# Supplementary Note: Antibody Fv Variants Against a Mycobacteriaceae Polyketide Cyclase

The target is a polyketide cyclase from Mycobacteriaceae. H: and L: mark the antibody's heavy and light chains, each numbered sequentially; residues without a prefix belong to the target.

Target sequence: MSTSGSGDEITDEDLRQVVFGDLEVPSDAVVGEWVRTPHGILRDLTFSPIYEEPGVGTVELLGQQAQNGEIRYGVRINVNGDVSTELASLIRAAIADTVSNAESLNGESAP

Starting design (VH and VL): VH: EVQLQESGTELVKPGASVKISCKASGYTFTSYDMHWVKQRPEQGLEWIGYIYPKSGRTKYNEKFKVKATLTADQSSSTAYMQLNSLTSEDSAVYFCKRSGYFDDYRDYWGQGTTLTVSS VL: DIELTQSPSSLSASLGGKVTITCKASQDVYKGLGWYQHKPGKGPRLLIHYANTLQPGIPSRFRGSGSGRDYSFSISNLEGGDIATYYCLQDFLLHTFGGGTKLEIK

Structure prediction before any mutation:
Amino acid sequence: MSTSGSGDEITDEDLRQVVFGDLEVPSDAVVGEWVRTPHGILRDLTFSPIYEEPGVGTVELLGQQAQNGEIRYGVRINVNGDVSTELASLIRAAIADTVSNAESLNGESAP
Amino acid sequence: EVQLQESGTELVKPGASVKISCKASGYTFTSYDMHWVKQRPEQGLEWIGYIYPKSGRTKYNEKFKVKATLTADQSSSTAYMQLNSLTSEDSAVYFCKRSGYFDDYRDYWGQGTTLTVSS
Amino acid sequence: DIELTQSPSSLSASLGGKVTITCKASQDVYKGLGWYQHKPGKGPRLLIHYANTLQPGIPSRFRGSGSGRDYSFSISNLEGGDIATYYCLQDFLLHTFGGGTKLEIK
Repeated sequence: MSTSGSGDEITDEDLRQVVFGDLEVPSDAVVGEWVRTPHGILRDLTFSPIYEEPGVGTVELLGQQAQNGEIRYGVRINVNGDVSTELASLIRAAIADTVSNAESLNGESAP
Repeated sequence: EVQLQESGTELVKPGASVKISCKASGYTFTSYDMHWVKQRPEQGLEWIGYIYPKSGRTKYNEKFKVKATLTADQSSSTAYMQLNSLTSEDSAVYFCKRSGYFDDYRDYWGQGTTLTVSS
Repeated sequence: DIELTQSPSSLSASLGGKVTITCKASQDVYKGLGWYQHKPGKGPRLLIHYANTLQPGIPSRFRGSGSGRDYSFSISNLEGGDIATYYCLQDFLLHTFGGGTKLEIK
């Protein structure tokens, strides 16, 4: 994934005005920095990859958290180069599992 | 289809309190902020505050922090705004509206609740 | 507390013409600014968010621009259905509406 853009970056002072420091996050998430987007001020939450092969790539769950604490989940896929059909089959399964997990997490509406 | 159904017109006396409701349907109530907006013909639109129903987190326009209290009932998919110590300045149309932060940025508005405060 | 200064407070224009409304914020709102149309007897309708992004179904003769503290909104090829009051709204730090601009078409 590309880094955050430049030019319209929020100053730290302005950022502190708009986000809470005490928002709940999943205990297994690595918490990214808050970034201004057309959809609002969001931060990435990253998790241990379901699939990881050095030199080949990763498949991982990704979360984005909004200022109100809402999290939406997606899939981050990084695969580099040509892979065998056997390895491609493993990657496909990892993608399917991660998509299913993300859909389940996004479908959860009440505690 | 997303719908926000507000309680009907209210006629109240000065000094009383009123609780206006906004019943949501057609979407996952807990996943979106519910906002409240005051409209007066000569004064225009004023934002009152929001509630995030999943957590109960609220934020208020400073002008309304004492006047208004926002709550939500997840089991009935209904947001509430209580207005206290009513005066004639509180006579207005009050809207609820749904907003979010992700792929669905479209606003959805209730039909408005007309509040009249008179002796 | 972010204040929005919306100008002008009223406008009169001809059918087929163009109008421009401005909105100046008391601090940077980082394109967290939208434009609403409000007609009597109806709820407000969001036309533009994030300074320049049209909502689905809104014709391209509505346009928004700006960054920082300074934002503009224009309507081209004015139609009778454009008679309304228009408001800017910042949503960067809480929410604030501008004072509104009443558009009349003669």

All structures and binding effects described here are model predictions, not measurements, and experiments might show something different.

## H:Y52→E, H:K59→F and H:F102→Q

The variant carrying H:Y52→E, H:K59→F and H:F102→Q was expected to be a much weaker binder than the starting design, which remained the incumbent. H:Y52 (CDR-H2) had rested against N68 and E70 and hydrogen-bonded to E70, while H:K59 lay against F20. H:F102 (CDR-H3) had covered L42, Q64, A66, E70 and R72. The new side chains could not be placed reliably. Losing two aromatic rings at once probably hurt, though the three effects cannot be separated.

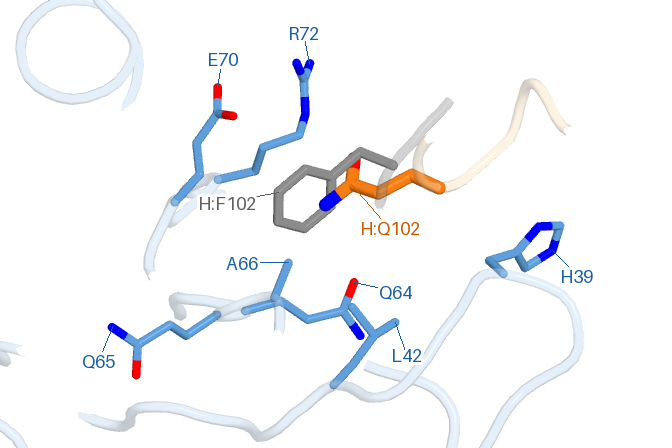
H:F102→Q, with the original side chain in gray, the new one in orange and target residues including L42, A66, E70 and R72 in blue. Only one of the repeated predictions is pictured each time, with dashes for its possible hydrogen bonds; the text counts only contacts that most of the models share.

## H:S31→N and L:Y50→Q

With H:S31→N and L:Y50→Q, the variant was predicted to be a weaker binder, and the incumbent was kept. H:S31 (CDR-H1) had made only slight contact with E70, whereas L:Y50 (CDR-L2) had lain across R36, T37 and P38. No dependable position emerged for either replacement, so the contacts do not settle which one mattered.

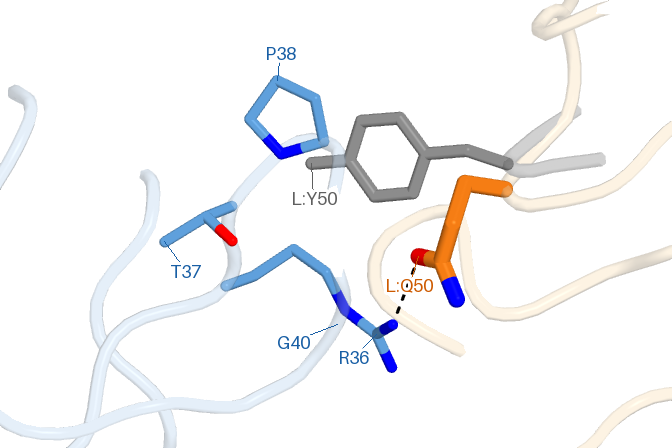
L:Y50→Q beside R36, T37, P38 and G40.

## H:Y101→P and L:L93→P

Substituting H:Y101→P and L:L93→P gave a variant expected to be a stronger binder, and it became the incumbent. H:P101 (CDR-H3) still rested on A66 and N68, as the tyrosine had. L:P93 (CDR-L3) exchanged contact with Q17 and V18 for contact with L15, a nonpolar pairing that may have helped. Elsewhere, the side chain of H:R57 gained a hydrogen bond to the backbone of Q67, and L:F92 now reached L15. The two prolines were not tested apart.

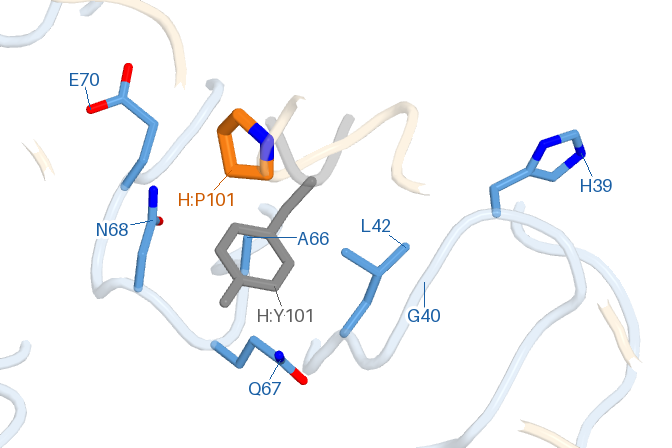
H:Y101→P near A66, Q67, N68 and E70.

## H:F102→T and L:D91→E

Combining H:F102→T with L:D91→E produced a variant predicted to be a much weaker binder; the incumbent stood. H:F102 had spread over L42, Q64, A66, E70 and R72, and L:D91 (CDR-L3) had formed a salt bridge with R36. Neither new side chain had a trustworthy position. Threonine is small and has no ring, so lost aromatic contact is a reasonable suspect, but the glutamate may have contributed.

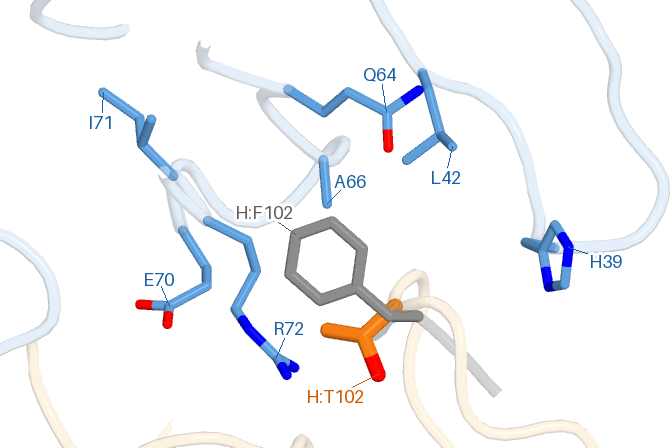
H:F102→T among L42, Q64, A66, E70 and R72.

## L:Y50→Q, L:T53→I and L:D91→E

These three light-chain substitutions, L:Y50→Q, L:T53→I and L:D91→E, made a variant expected to be a much weaker binder, so the incumbent was retained. L:Y50 had lain against R36, T37 and P38, L:D91 had been salt-bridged to R36, and L:T53 (CDR-L2) had no lasting target contact. The model offered no firm placement for the replacements. Two residues serving R36 changed together, and the contacts cannot apportion the loss.

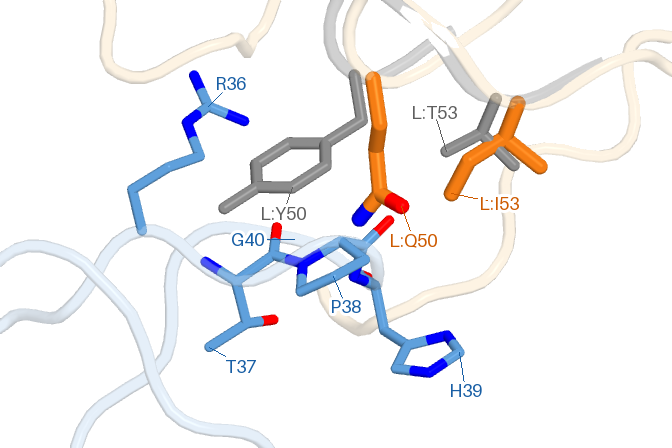
L:Y50→Q and L:T53→I laid onto the earlier design's pose, near R36, T37 and P38.

## H:F102→M, L:G32→T and L:Y50→R

The variant with H:F102→M, L:G32→T and L:Y50→R was predicted to be a much weaker binder and was not carried forward. It replaced the phenylalanine over L42, A66 and R72, a glycine (CDR-L1) that only grazed R36, and the tyrosine resting on R36, T37 and P38. Where the new side chains would sit remained uncertain. L:R50 would bring a positive charge towards R36, and repulsion there is one plausible contributor.

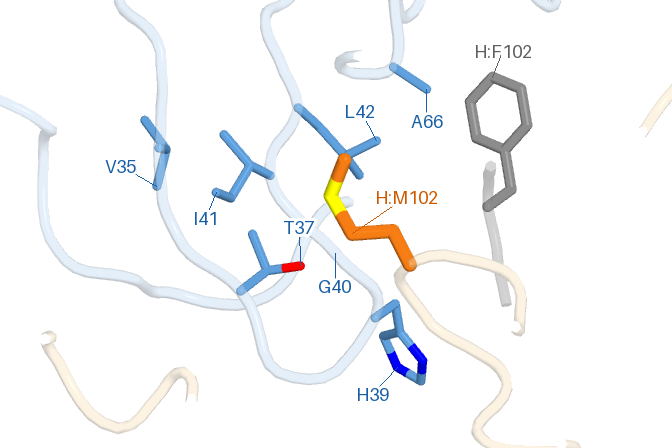
H:F102→M laid onto the earlier design's pose, near H39, L42 and A66.

## H:R57→H, H:D103→N and L:F92→L

Changing H:R57→H, H:D103→N and L:F92→L led to a variant expected to be a much weaker binder, leaving the incumbent in place. The side chain of H:R57 (CDR-H2) had hydrogen-bonded to the backbone of V19 and Q67, formed a salt bridge with D22 and touched L23. L:F92 had sat among I10, L15, F20 and I41; H:D103 had no stable contact. The new interactions could not be resolved. Histidine is mostly uncharged at neutral pH, so a weakened pairing with D22 may be part of the cause.

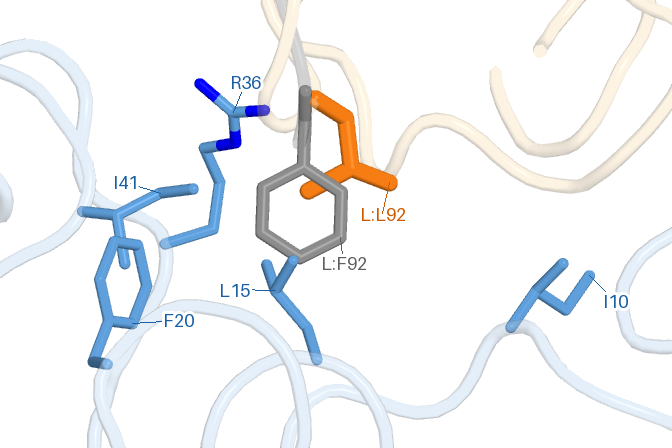
L:F92→L among I10, L15, F20 and I41.

## H:Y52→R, H:R57→I and L:Y50→K

H:Y52→R, H:R57→I and L:Y50→K together gave a variant predicted to be a much weaker binder, and the incumbent did not change. The substitutions removed the tyrosine against N68 and E70, the arginine paired with D22, and the tyrosine on R36, T37 and P38. None of the replacements could be positioned with confidence. Isoleucine cannot form a salt bridge with D22, which may account for some of the loss.

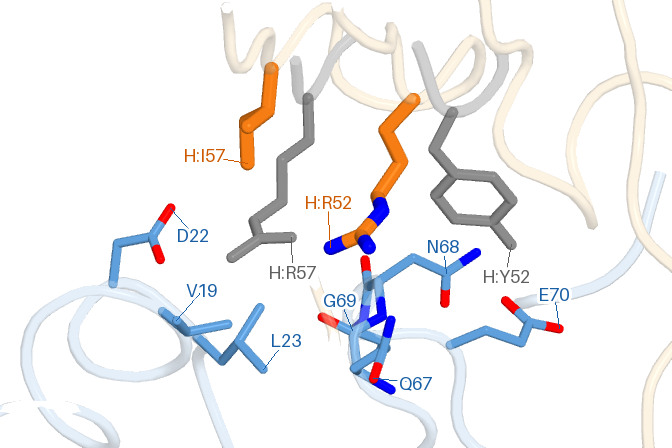
H:Y52→R and H:R57→I laid onto the earlier design's pose, near D22, Q67, N68 and E70.

## H:Y50→H, H:K54→R and H:D103→N

The variant bearing H:Y50→H, H:K54→R and H:D103→N was expected to be a weaker binder; the incumbent remained. H:H50 (CDR-H2) lost the tyrosine's contact with N68. H:R54 (CDR-H2) gained a salt bridge with E70 and kept a side-chain hydrogen bond to the backbone of S109, but not the one to E108. The backbone of H:N103 now bonded to H39. Meanwhile, the unchanged H:R57 lost its salt bridge with D22, a likely cost that the new contacts did not offset.

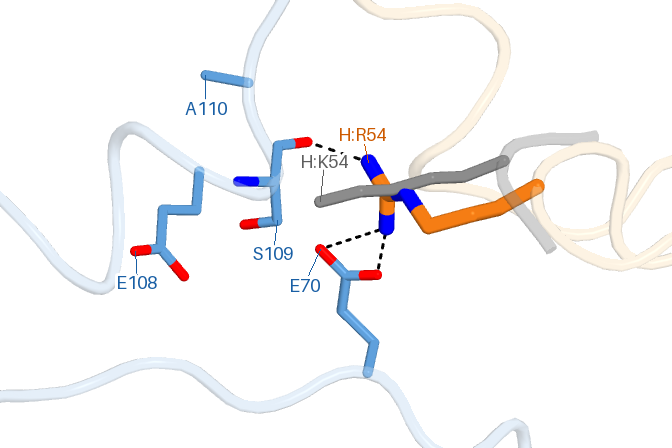
H:K54→R beside E70, E108 and S109.

## H:F102→T and L:Y30→F

Pairing H:F102→T with L:Y30→F yielded a variant predicted to be a much weaker binder, and the incumbent was kept. This time the new residues could be seen: H:T102 kept only a faint touch on H39, having left L42, Q64, A66, E70 and R72. L:F30 (CDR-L1) kept traces of contact with I10 and R36 but lost its backbone hydrogen bond to R36. The small threonine probably could not replace the phenylalanine ring's broad contact.

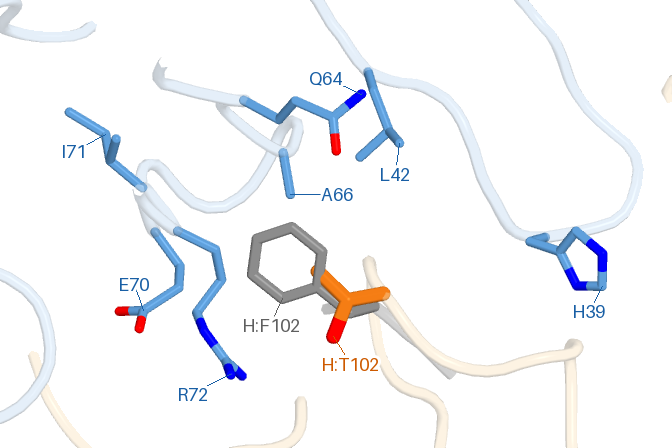
H:F102→T near H39, L42, A66, E70 and R72.

## H:Y52→Q and H:K54→F

For the variant with H:Y52→Q and H:K54→F, the prediction was a much weaker binder, so the incumbent was unchanged. H:Y52 had rested on N68 and E70, and the side chain of H:K54 had hydrogen-bonded to the backbone of E108 and S109. The replacements had no dependable placement. Phenylalanine cannot make lysine's hydrogen bonds, and glutamine lacks tyrosine's ring; either loss could have contributed.

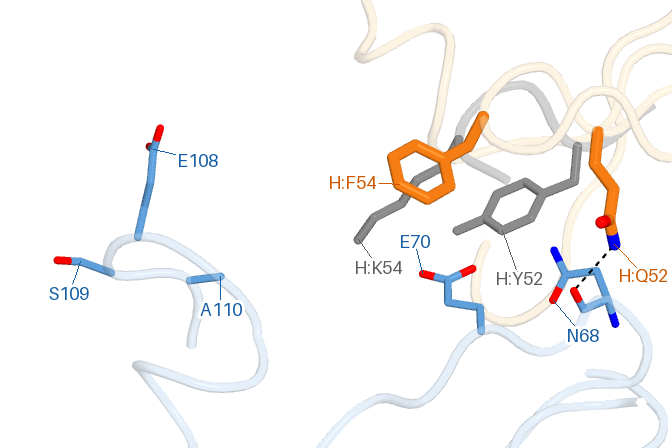
H:Y52→Q and H:K54→F near N68, E70, E108 and S109.

## H:S31→N, H:R106→E and L:Y50→Q

With H:S31→N, H:R106→E and L:Y50→Q, the variant was expected to be a stronger binder and became the incumbent. The two heavy-chain residues had no stable target contact before or after. L:Q50 stayed against R36 and gained a side-chain hydrogen bond to the backbone of T37, a polar interaction that may have helped. The first and third substitutions had accompanied a predicted loss in the starting design. Either the later background or H:E106 might explain the difference.

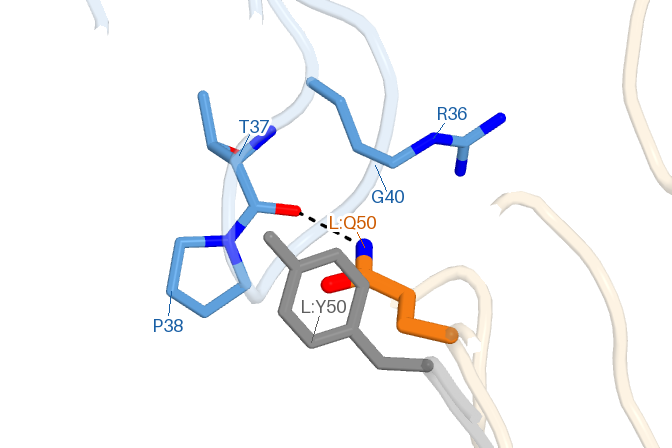
L:Y50→Q near R36, T37 and P38.

## H:D33→Y and H:K54→R

H:D33→Y with H:K54→R resulted in a variant predicted to be a much weaker binder, and the incumbent stayed. H:D33 (CDR-H1) had hydrogen-bonded to N68, and H:K54 had been salt-bridged to E70. The new side chains were not clearly placed. Arginine keeps lysine's positive charge, whereas tyrosine is far larger than aspartate and uncharged, so disruption near N68 is a fair guess.

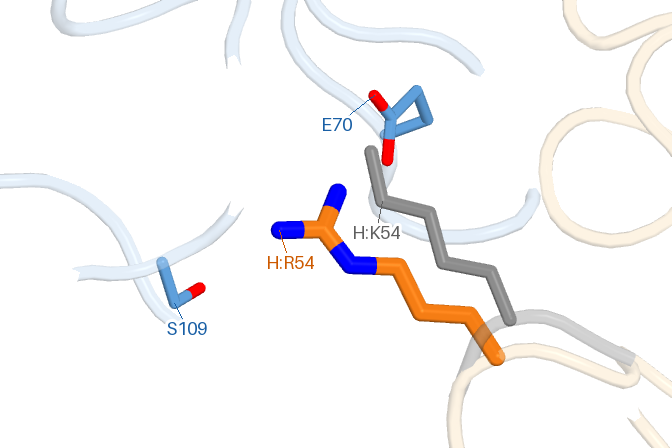
H:K54→R laid onto the earlier design's pose, near E70 and S109.

## H:Y52→Q and L:G32→E

The H:Y52→Q and L:G32→E variant was expected to be a much weaker binder and was set aside. H:Y52 had rested on N68 and E70 with a hydrogen bond to E70; L:G32 had only brushed R36. The replacements' contacts were unclear. Loss of the tyrosine ring is the simpler suspect, because a glutamate near R36 would not be repelled by its charge.

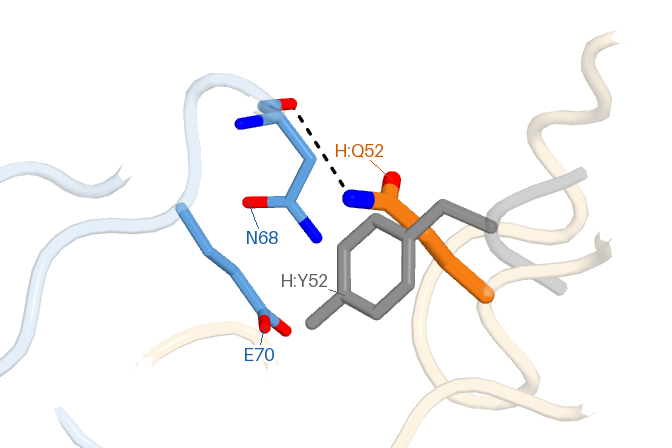
H:Y52→Q beside N68 and E70.

## H:Y52→F and H:F102→Y

Exchanging H:Y52→F and H:F102→Y gave a variant expected to bind about as strongly as the incumbent, which was retained. H:F52 still lay against N68 and E70 but lost the hydrogen bond to E70. H:Y102 kept L42, A66, E70 and R72, and its side chain gained hydrogen bonds to the backbone of Q64, E70 and R72. Both positions remained aromatic, which probably preserved most of the contact.

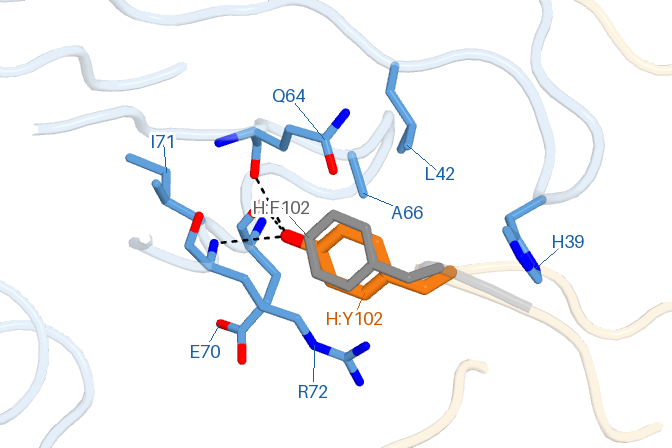
H:F102→Y among L42, Q64, A66, E70 and R72.

## H:Y50→W, H:P101→A and H:Y105→I

The variant with H:Y50→W, H:P101→A and H:Y105→I was predicted to be a weaker binder, and the incumbent held. H:W50 still touched N68. H:A101 kept only faint contacts where proline had rested on N68 and E70, and H:I105 (CDR-H3) lost the tyrosine's marginal ones. H:Y52 and H:K54 also lost their polar links to E70. Alanine's smaller size may have loosened this region.

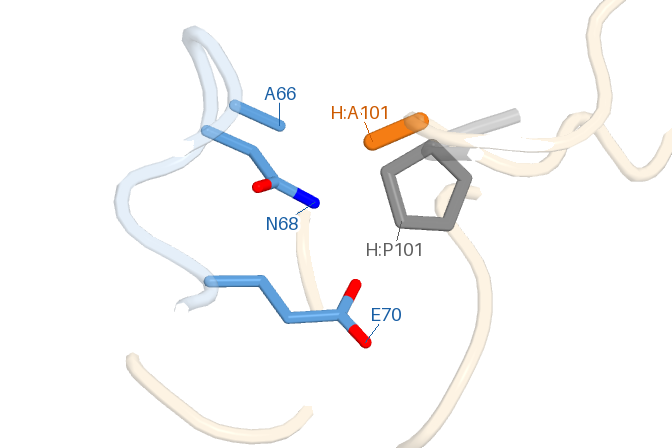
H:P101→A beside A66, N68 and E70.

## H:Y105→S, L:Y30→R and L:D91→E

Together, H:Y105→S, L:Y30→R and L:D91→E made a variant expected to be a stronger binder, and it became the incumbent. H:S105 had no stable contact. L:R30 gave up links to I10, T11, D12 and R36; its side chain hydrogen-bonded to the backbone of W34, although it lay near the like-charged R16. L:E91 lost the salt bridge with R36, while its backbone bonded to Q67. These mixed changes do not clearly explain the gain.

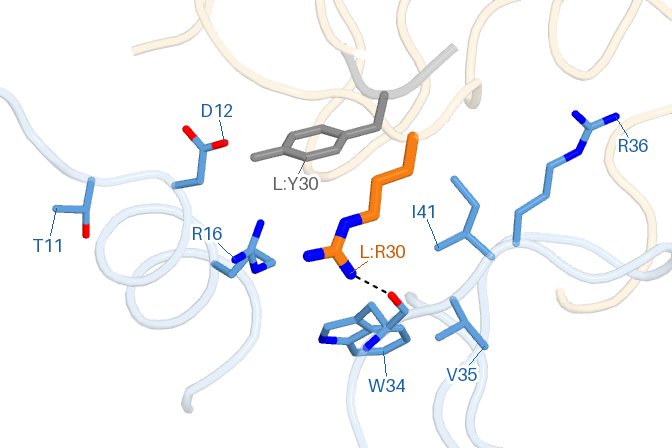
L:Y30→R near T11, D12, R16, W34 and R36.

## H:R57→A, H:F102→T and L:P93→N

Introducing H:R57→A, H:F102→T and L:P93→N gave a variant predicted to be a much weaker binder, so the incumbent stood. The changes removed an arginine salt-bridged to D22, the phenylalanine over L42, A66, E70 and R72, and a proline against L15, V19 and F20. The replacements could not be placed securely. Less charge pairing and nonpolar contact would fit the result, but the shares are unknown.

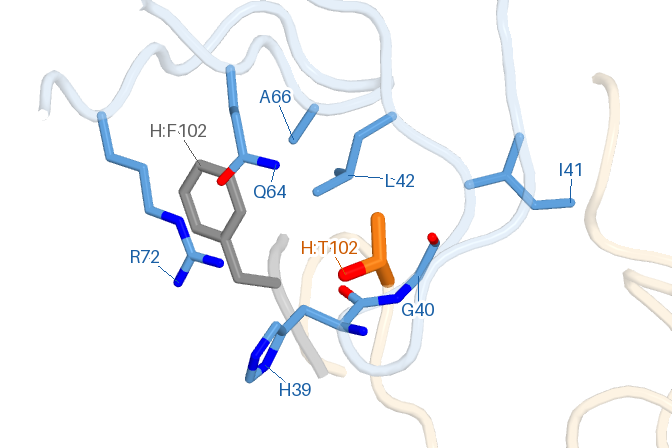
H:F102→T laid onto the earlier design's pose, near H39, L42, A66 and R72.

## The Final Design

The overall best was the variant with H:Y105→S, L:Y30→R and L:D91→E, built on the earlier gains. It also carried H:S31→N, H:Y101→P, H:R106→E, L:Y50→Q and L:L93→P. It was expected to be a much stronger binder than the starting design, with moderate confidence in its modelled interface.

Final design (VH and VL): VH: EVQLQESGTELVKPGASVKISCKASGYTFTNYDMHWVKQRPEQGLEWIGYIYPKSGRTKYNEKFKVKATLTADQSSSTAYMQLNSLTSEDSAVYFCKRSGPFDDSEDYWGQGTTLTVSS VL: DIELTQSPSSLSASLGGKVTITCKASQDVRKGLGWYQHKPGKGPRLLIHQANTLQPGIPSRFRGSGSGRDYSFSISNLEGGDIATYYCLQEFPLHTFGGGTKLEIK

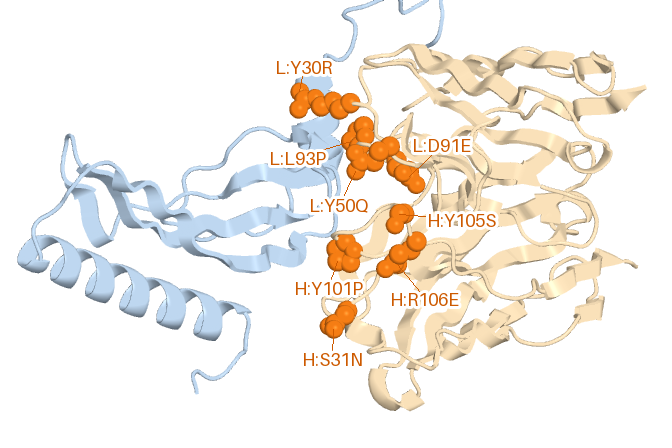
The whole final complex, with the target in pale blue, the binder in pale orange and the side chains that differ from the start as orange spheres.

## What This Target Wants From a Binder

The predictions favored an aromatic residue at H:102, facing L42, A66, E70 and R72. Glutamine, methionine and threonine all appeared in much weaker predicted variants, whereas tyrosine appeared in one that matched the incumbent. H:52, beside N68 and E70, followed the same pattern: phenylalanine was tolerated, but glutamate, arginine and glutamine were not. Every one of these tests included other substitutions.

Charge also seemed to matter. Arginine at H:57 paired with D22, and its replacement by histidine, isoleucine or alanine always accompanied a large predicted loss. Lysine at H:54 suited E70; arginine, though also positive, never accompanied a gain. Aspartate at H:33 served N68, but only tyrosine was tried instead.

On the light chain, glutamine at L:50 could serve R36 and T37, but its predicted benefit depended on its companions. Lysine or arginine there is best avoided near R36. Proline at L:93 suited the nonpolar surface of L15, V19 and F20, and an aromatic residue at L:92 is the cautious choice. Glutamate at L:91 accompanied both losses and a gain, so it should be judged only together with its neighbors.